Replacing side chains in a minibinder against a GntR family regulator

An arginine stood out on the target, a GntR family transcriptional regulator from Kallipyga: three side chains of the starting design, a helical minibinder of 94 residues, converged on it. All structures and outcomes described here came from computer modelling and remain unverified predictions.

Target sequence, possibly a single domain: MTKTKAVFETVQDQILEDLLSGVYQAGDPVPDRESLRMAFRTNTETIDRAIQGLEARGLICREGEGLAFTRDGDRMALAREDLVQGHFQDFLDRARKLGMDDGEIRRFVLNKGGFHDQARG

Starting binder: SEEEEDDEFLEELVRNLRENAREFLREALRQGETPEMALKEYFGMANQFFWENYIEPALESGAIDIEKGKRLFLKFANLIIDMIEEVLEELSRE

A model of the two together, with the target as the first chain:
């Protein structure tokens, strides 16, 4: 783990965060490719790839001629868990770049005011 | 001192994030997230924000070295978690 995400992964993650935070509502139509291309200042191939990834995960579904965000709460919960795990991995990678070893990292997690206990669902 | 200035900077930065955190955490709880999950989610976003806008650029420019970067990184993380916990406590009373 060392490099920046691919552009399509960044787009995919941002769309997912918007869905999980309520900027997009469950069941809403997915914005069209032109709107997404302009919003993310990228190309249609990148948008298509990000959307295909979310569709493959069941977070975007076909409805008629278009696409809509899922209403499936279980898939939303799994996606939220995956996003949080990715954030935690990024935290670990950054800590390691700053010279923290596994012991220092573990101590931070365990000593932060019940953080590890509160971090269990 | 430099350490005091750094602490004041970090405290100001975290204070400026508080309303953003409150809005996010309120919505997460409304959607049925546990406080634990909401905390992890916001922490991840805040850590990324701080890394990309402060730590990484300062390391690249030579404005800070690795040891100072580590201190700032950990201090920010602790302040954010404390702030999130305070906000979650406040929201529990609404």
């Amino acid at each position: 783990m060392t490099k920046t995400k691919a552009v399509f992964e960044t787009v995919q993650d941002q769309i997912l965060e918007d869905l999980l935070s309520g900027v997009y509502q469950a069941g809403d139509p997915v914005p069209d490719r032109e709107s997404l291309r302009m919003a993310f200042r990228t190309n249609t191939e990148t948008i298509d790839r990000a959307i295909q990834g979310l569709e493959a995960r069941g977070l975007i579904c076909r409805e008629g001629e278009g696409l809509a965000f899922t209403r499936d709460g279980d898939r939303m919960a799994l996606a939220r868990e995956d996003l949080v795990q990715g954030h935690f991995q990024d935290f670990l990678d950054r800590a390691r770049k700053l010279g923290m070893d596994d012991g220092e990292i573990r101590r931070f997690v365990l000593n932060k005011g019940g953080f590890h206990d509160q971090a269990r669902g | 001192s430099e350490e005091e200035e750094d602490d004041e900077f970090l405290e100001e930065l975290v204070r400026n994030l508080r309303e953003n955190a409150r809005e996010f955490l309120r919505e997460a709880l409304r959607q049925g997230e546990t406080p634990e999950m909401a905390l992890k989610e916001y922490f991840g976003m805040a850590n990324q924000f701080f890394w990309e806008n402060y730590i990484e650029p300062a390391l690249e420019s030579g404005a800070i070295d690795i040891e100072k970067g580590k201190r700032l990184f950990l201090k920010f993380a602790n302040l954010i978690i404390d702030m999130i916990e305070e906000v979650l406590e406040e929201l529990s009373r609404e």

That arginine, Arg80, lay beside a largely hydrophobic stretch of the target running from Val84 to Phe115, which the binder covered with its second and third helices. Each step altered the template, meaning the best design so far. Replaced residues always belonged to the binder, and the residues they touched to the target.

The first step changed isoleucine 81 to valine in the third helix, where it had rested against Phe108, Lys112 and Phe115. The predicted outcome for binding was no appreciable change. Valine kept only Lys112, but the binder's Phe43 now reached Phe108, perhaps compensating. Isoleucine stayed.

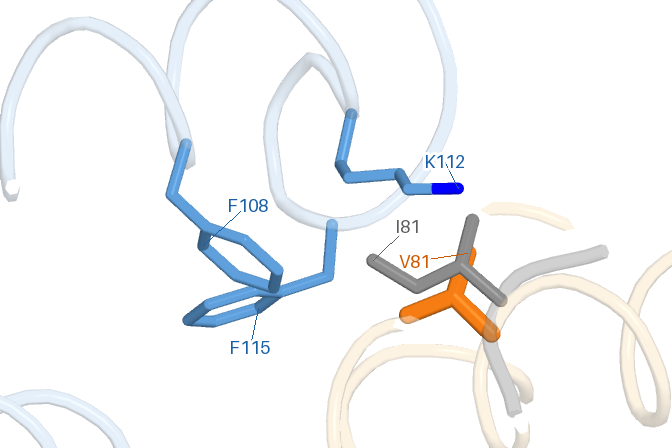
Isoleucine 81 to valine near Phe108, Lys112 and Phe115, with the old side chain gray, the new one orange and target residues blue. Here and below, any dashes link polar atoms that lie close in one sampled model; the text goes by what most predictions agree on, which may be fewer bonds.

The next step combined leucine 39 to lysine, glycine 44 to aspartate and lysine 70 to glutamate. Leu39 had touched Phe115, Gly44 had grazed His87, and Lys70 had lain against Met100 while pairing with Glu104. Carrying these replacements, the binder was predicted to bind far worse than the template. No reliable pose emerged. Charges on former packing sites and an acid facing Glu104 were plausible causes, though inseparable. All three were discarded.

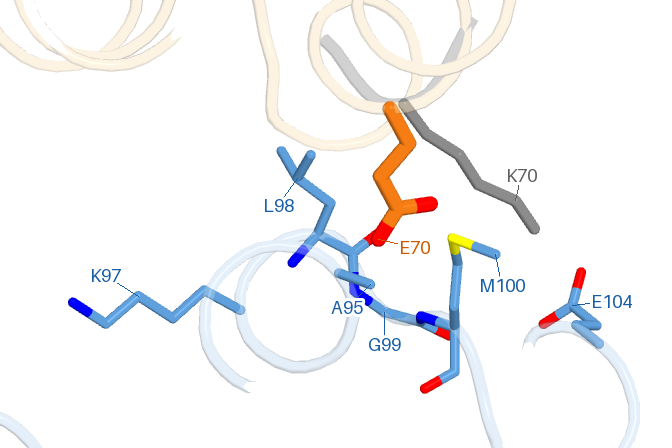
Lysine 70 to glutamate near Met100 and Glu104, with the variant overlaid on the earlier design's pose.

Aspartate 82 to asparagine altered a third-helix residue that formed a salt bridge with Lys112. Swapped into the template, it did not noticeably alter modelled binding. The neutral amide only brushed Lys112, suggesting that the charge pair contributed little. Aspartate remained.

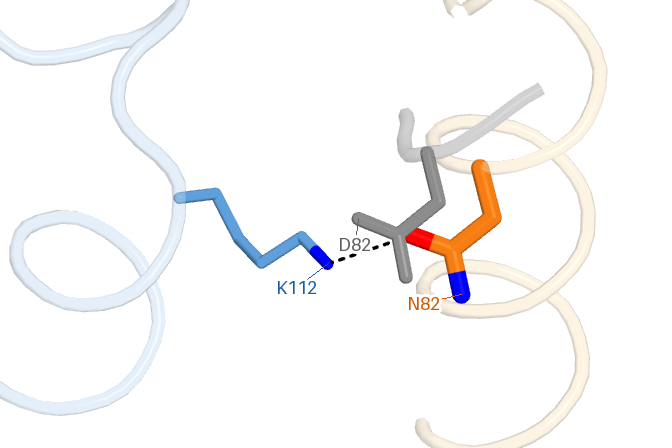
Aspartate 82 to asparagine beside Lys112.

Leucine 39 to valine, glutamate 41 to tyrosine and phenylalanine 73 to tyrosine came together. Leu39 had touched Phe115; Glu41, Arg80 and Val84; and Phe73, Phe91, Arg94, Ala95 and Leu98. Under these replacements, predicted binding was worse. Val39 kept Phe115, Tyr41 traded a salt bridge for packing on Arg80, Leu83 and Val84, and Tyr73 lost Ala95. Either tyrosine may have fitted poorly, and the template stood.

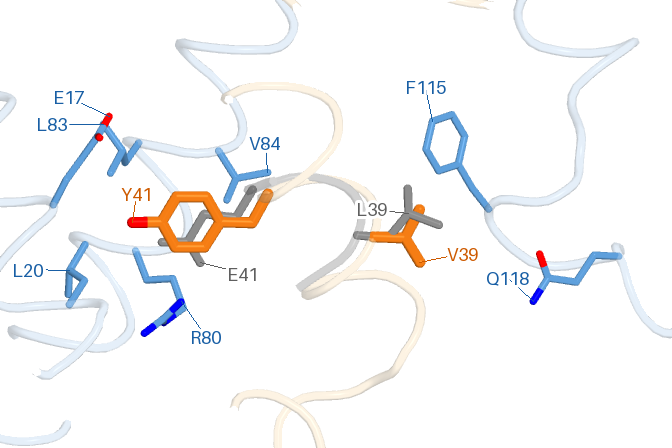
Glutamate 41 to tyrosine and leucine 39 to valine, with Arg80, Leu83, Val84 and Phe115.

Glutamate 33 to threonine fell in the loop after the first helix, where glutamate had formed a salt bridge with Arg80. Against the template, the predicted advantage went to the variant. Threonine packed against Arg80 and hydrogen-bonded to it, while the binder's Glu27 reached Ser21 and Gly22. The shorter side chain may have let this end settle closer. This became the template.

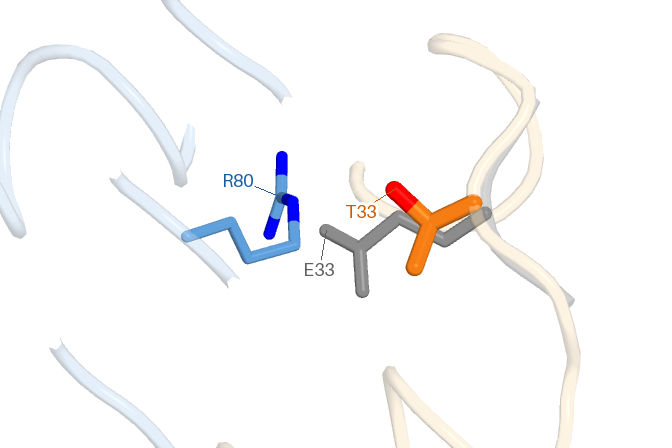
Glutamate 33 to threonine beside Arg80.

Isoleucine 66 to glutamine changed a third-helix residue that leaned on Leu98. The computed outcome for binding was essentially no change. Glutamine kept that contact and hydrogen-bonded to the backbone of Lys97, a bond that probably just replaced one with water. Isoleucine was retained.

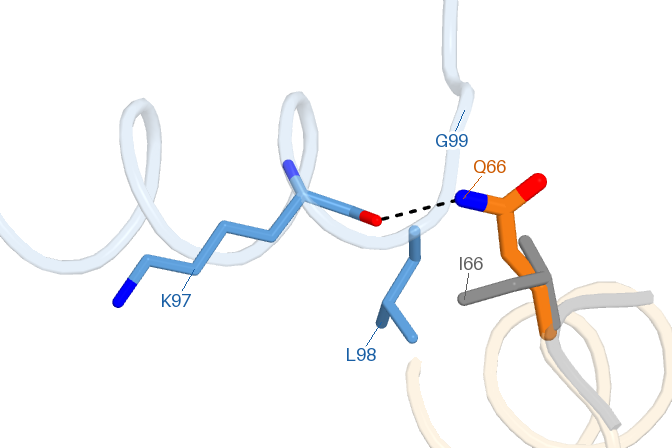
Isoleucine 66 to glutamine near Lys97 and Leu98.

In the second helix, asparagine 47 to aspartate replaced a hydrogen-bond partner of Arg94. Carrying it, the binder was expected to bind like the template. A salt bridge formed, but the cost of pulling water off the charges may have cancelled the attraction. Asparagine stayed.

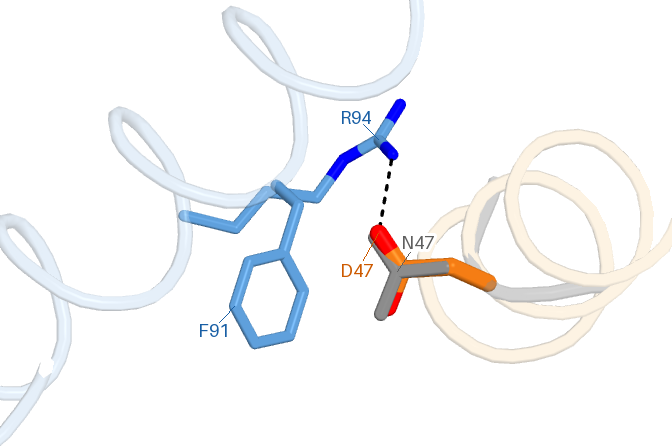
Asparagine 47 to aspartate near Phe91 and Arg94.

Isoleucine 66 to leucine returned to the contact with Leu98. Swapped into the template, it left predicted binding about the same and was not kept. Leucine touched Leu98 too, so the position seemed to accept any of the three side chains that reached this neighbor.

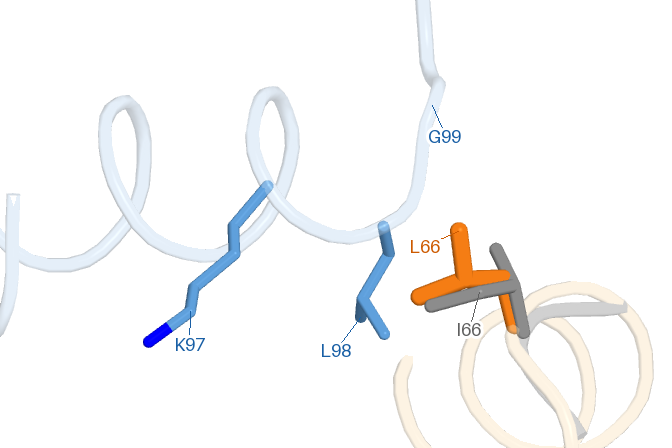
Isoleucine 66 to leucine near Lys97 and Leu98.

Glutamate 41 to isoleucine altered a second-helix residue that paired with Arg80 and touched Val84, while lying near the like-charged Glu17. Under this replacement, modelled binding was better. Isoleucine nestled among Leu20, Arg80, Leu83 and Val84, and the binder's Phe24 and Gln31 gained packing against Leu20. A compact hydrocarbon probably suited this oily patch, besides removing the repulsion. The variant became the template.

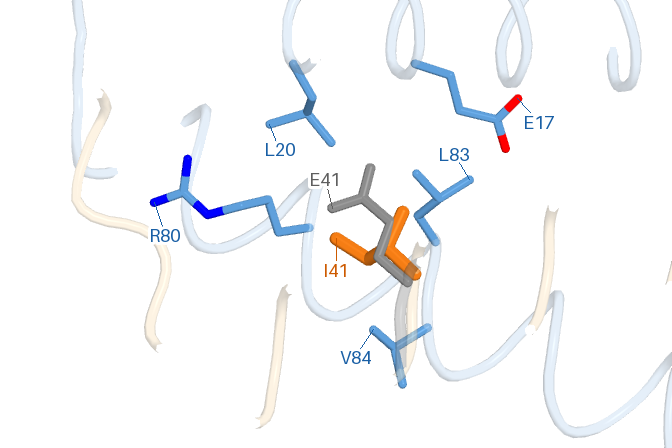
Glutamate 41 to isoleucine among Glu17, Leu20, Arg80, Leu83 and Val84.

Asparagine 78 to serine shortened a third-helix residue that touched Phe108 and hydrogen-bonded to Lys112. Against the template, the prediction was a tie. Serine gave up the packing but preserved the hydrogen bond, which apparently sufficed. The template was unchanged.

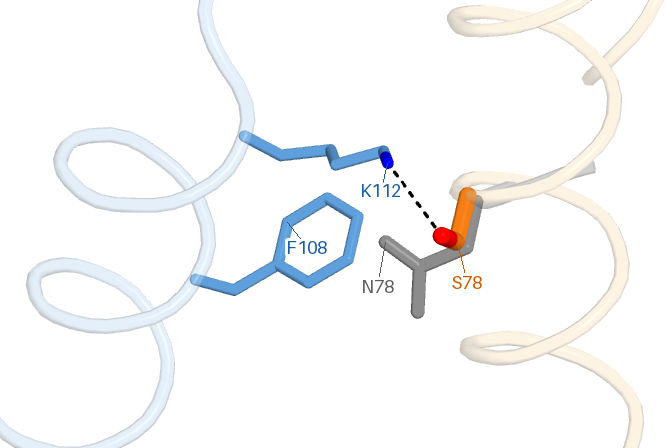
Asparagine 78 to serine near Phe108 and Lys112.

Lysine 40 to methionine replaced a second-helix residue that lay across Val84 and Phe115 and paired with Asp117. The predicted outcome for binding was no real change. Methionine added Phe88 but lost the salt bridge, possibly an even trade. Lysine stayed in the template.

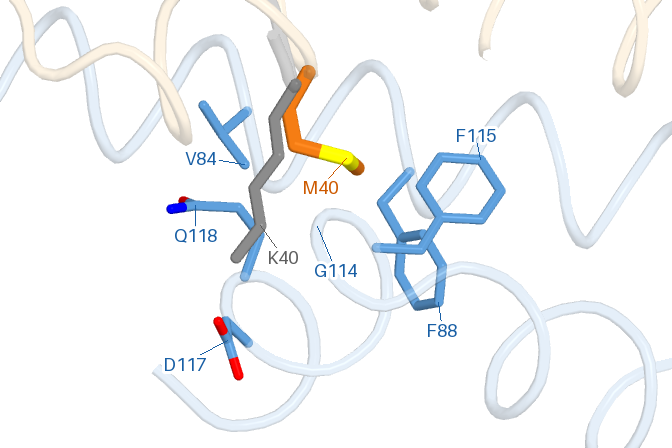
Lysine 40 to methionine near Val84, Phe88, Phe115 and Asp117.

Glycine 44 to alanine added a methyl group where the second helix just skimmed His87. Carrying it, the binder was predicted to bind worse than the template. Alanine pressed against His87, and although it generally stabilizes helices, here it may have held the two proteins apart. Glycine was kept.

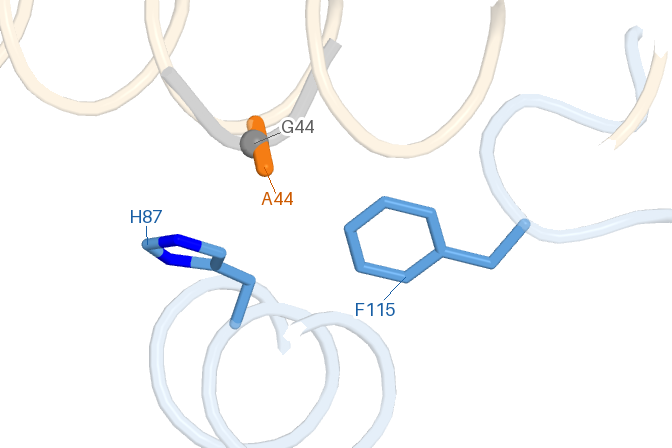
Glycine 44 to alanine near His87 and Phe115.

Another step joined isoleucine 41 to tyrosine, glutamine 48 to arginine and asparagine 78 to serine. Ile41 had filled the patch around Leu20, Gln48 had brushed His87 and Arg94, and Asn78 had met Phe108 and Lys112. Swapped into the template, the set impaired computed binding and was dropped. Tyr41 extended to His87, Arg48 paired with Glu17 and Ser78 held Lys112, but the binder's first helix lost packing on Leu20 and Ser21. Serine alone had been neutral, so suspicion fell on the bulky ring or the arginine.

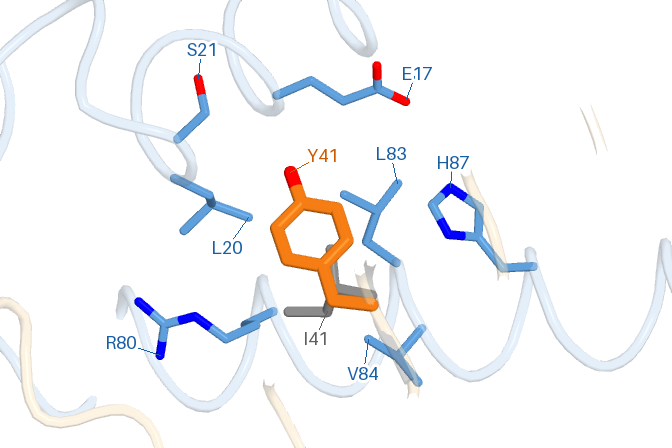
Isoleucine 41 to tyrosine near Leu20, Arg80, Leu83, Val84 and His87.

Methionine 37 to glutamine was then tried with lysine 40 to methionine and asparagine 78 to serine. Met37, in the second helix, had touched Arg80, Glu81 and Val84; Lys40, Val84, Phe115 and Asp117; and Asn78, Phe108 and Lys112. Under these replacements, predicted binding was better. Gln37 kept only Val84, Met40 spanned Val84, Phe88, Phe115 and Gln118, and Ser78 held Lys112. The binder's Ala28 and Glu85 gained hydrogen bonds to the backbones of Leu20 and Gly114, suggesting closer seating at both ends. Met40 and Ser78 had each been neutral alone, but Gln37 was never isolated, so the gain may have needed the combination. All three entered the template.

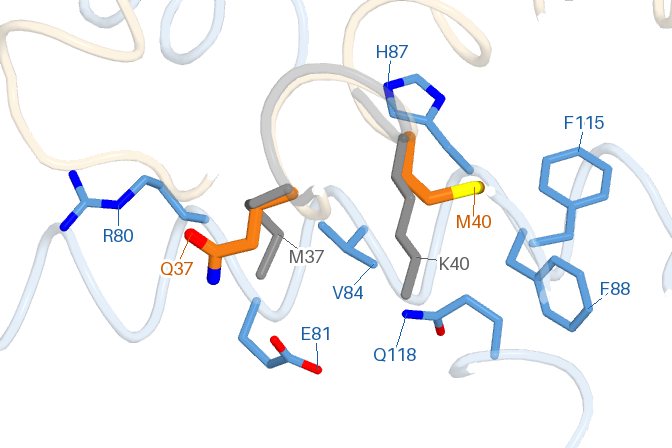
Lysine 40 to methionine and methionine 37 to glutamine, with Arg80, Val84, Phe88 and Phe115.

Threonine 33 to glutamate, isoleucine 41 to glutamate and serine 78 to threonine followed. Thr33 had touched Arg80; Ile41, Leu20, Leu83 and Val84; and Ser78, Lys112. Against this variant, the template held a large predicted advantage and was retained. Both glutamates paired with Arg80, and Thr78 merely leaned on Lys112. Glu41 again neared Glu17, and the first helix lost contacts with Leu19 and Leu20. The salt bridges seemed poor compensation, consistent with the earlier single replacements.

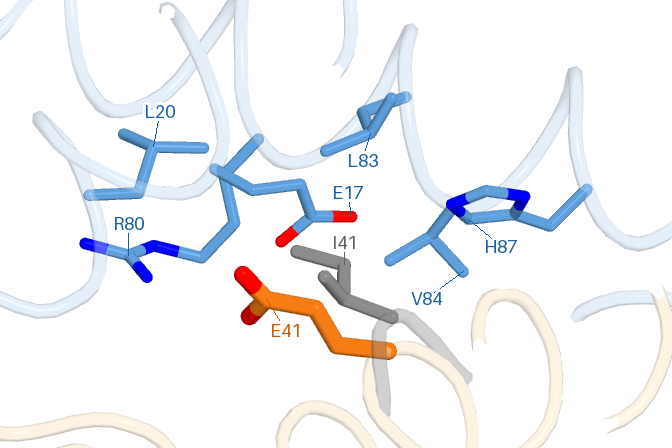
Isoleucine 41 to glutamate near Glu17, Leu20, Arg80 and Val84.

Phenylalanine 24 to serine removed a first-helix ring that rested on Leu20 and Ser21. The modelled outcome for binding was a decline. Serine hardly reached either, and the binder's Ile41 also lost Leu20, suggesting that ring and isoleucine enclosed it together. Phenylalanine stayed.

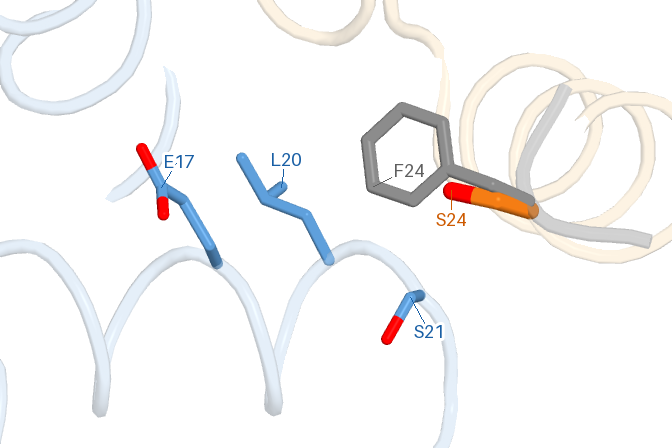
Phenylalanine 24 to serine near Glu17, Leu20 and Ser21.

Isoleucine 41 to phenylalanine placed a ring where isoleucine had met Leu20, Leu83 and Val84. Carrying it, the binder was predicted to bind far worse than the template. The ring touched Glu17, Leu20 and Leu83 but lost Val84, and the binder's Phe24, Ala28 and Gln31 lost contacts with Leu19 and Leu20. It probably wedged the first helix away, and isoleucine was kept.

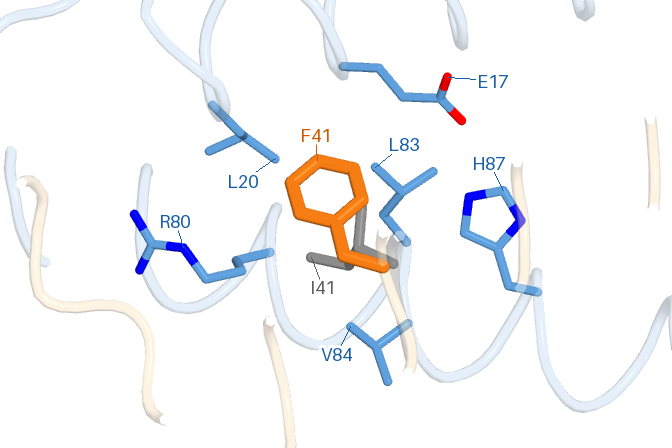
Isoleucine 41 to phenylalanine near Glu17, Leu20, Leu83 and Val84.

Glutamate 56 to asparagine changed a second-helix residue with no consistent target contact. Swapped into the template, it did not appreciably alter expected binding. Asparagine found no partner either, which likely explained the tie, and it was not adopted.

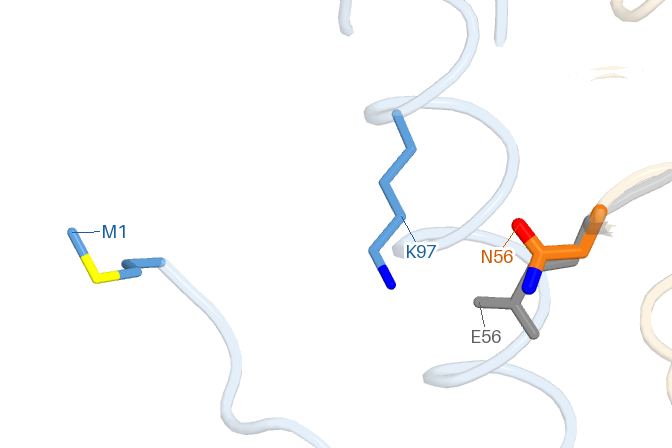
Glutamate 56 to asparagine, with the target's Met1 and Lys97.

The best design carried Thr33, Gln37, Met40, Ile41 and Ser78, and was predicted to bind far better than the starting one.

Final binder: SEEEEDDEFLEELVRNLRENAREFLREALRQGTTPEQALMIYFGMANQFFWENYIEPALESGAIDIEKGKRLFLKFASLIIDMIEEVLEELSRE

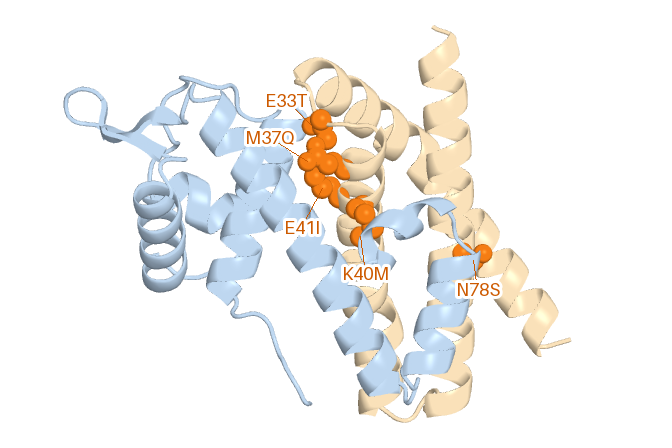
The final complex, with the target pale blue, the binder pale orange and side chains differing from the start as orange spheres.

The predictions favored enclosing the target's Leu20 with an aromatic ring at binder position 24 and a compact, branched hydrocarbon at 41, leaving the first helix close enough for backbone hydrogen bonds. They favored threonine at 33 beside Arg80, glycine at 44 opposite His87, and Gln37, Met40 and Ser78 as a set. The binder's Phe43, Trp51, Phe73 and Ile81 covered the hydrophobic stretch from Phe91 to Phe115 and Lys70 paired with Glu104, though their individual worth was not established. Positions 47, 56, 66 and 82 tolerated the replacements tried. The predictions argued against acids or rings at 41, a small polar residue at 24, added bulk at 44, and salt bridges gained at the expense of close packing.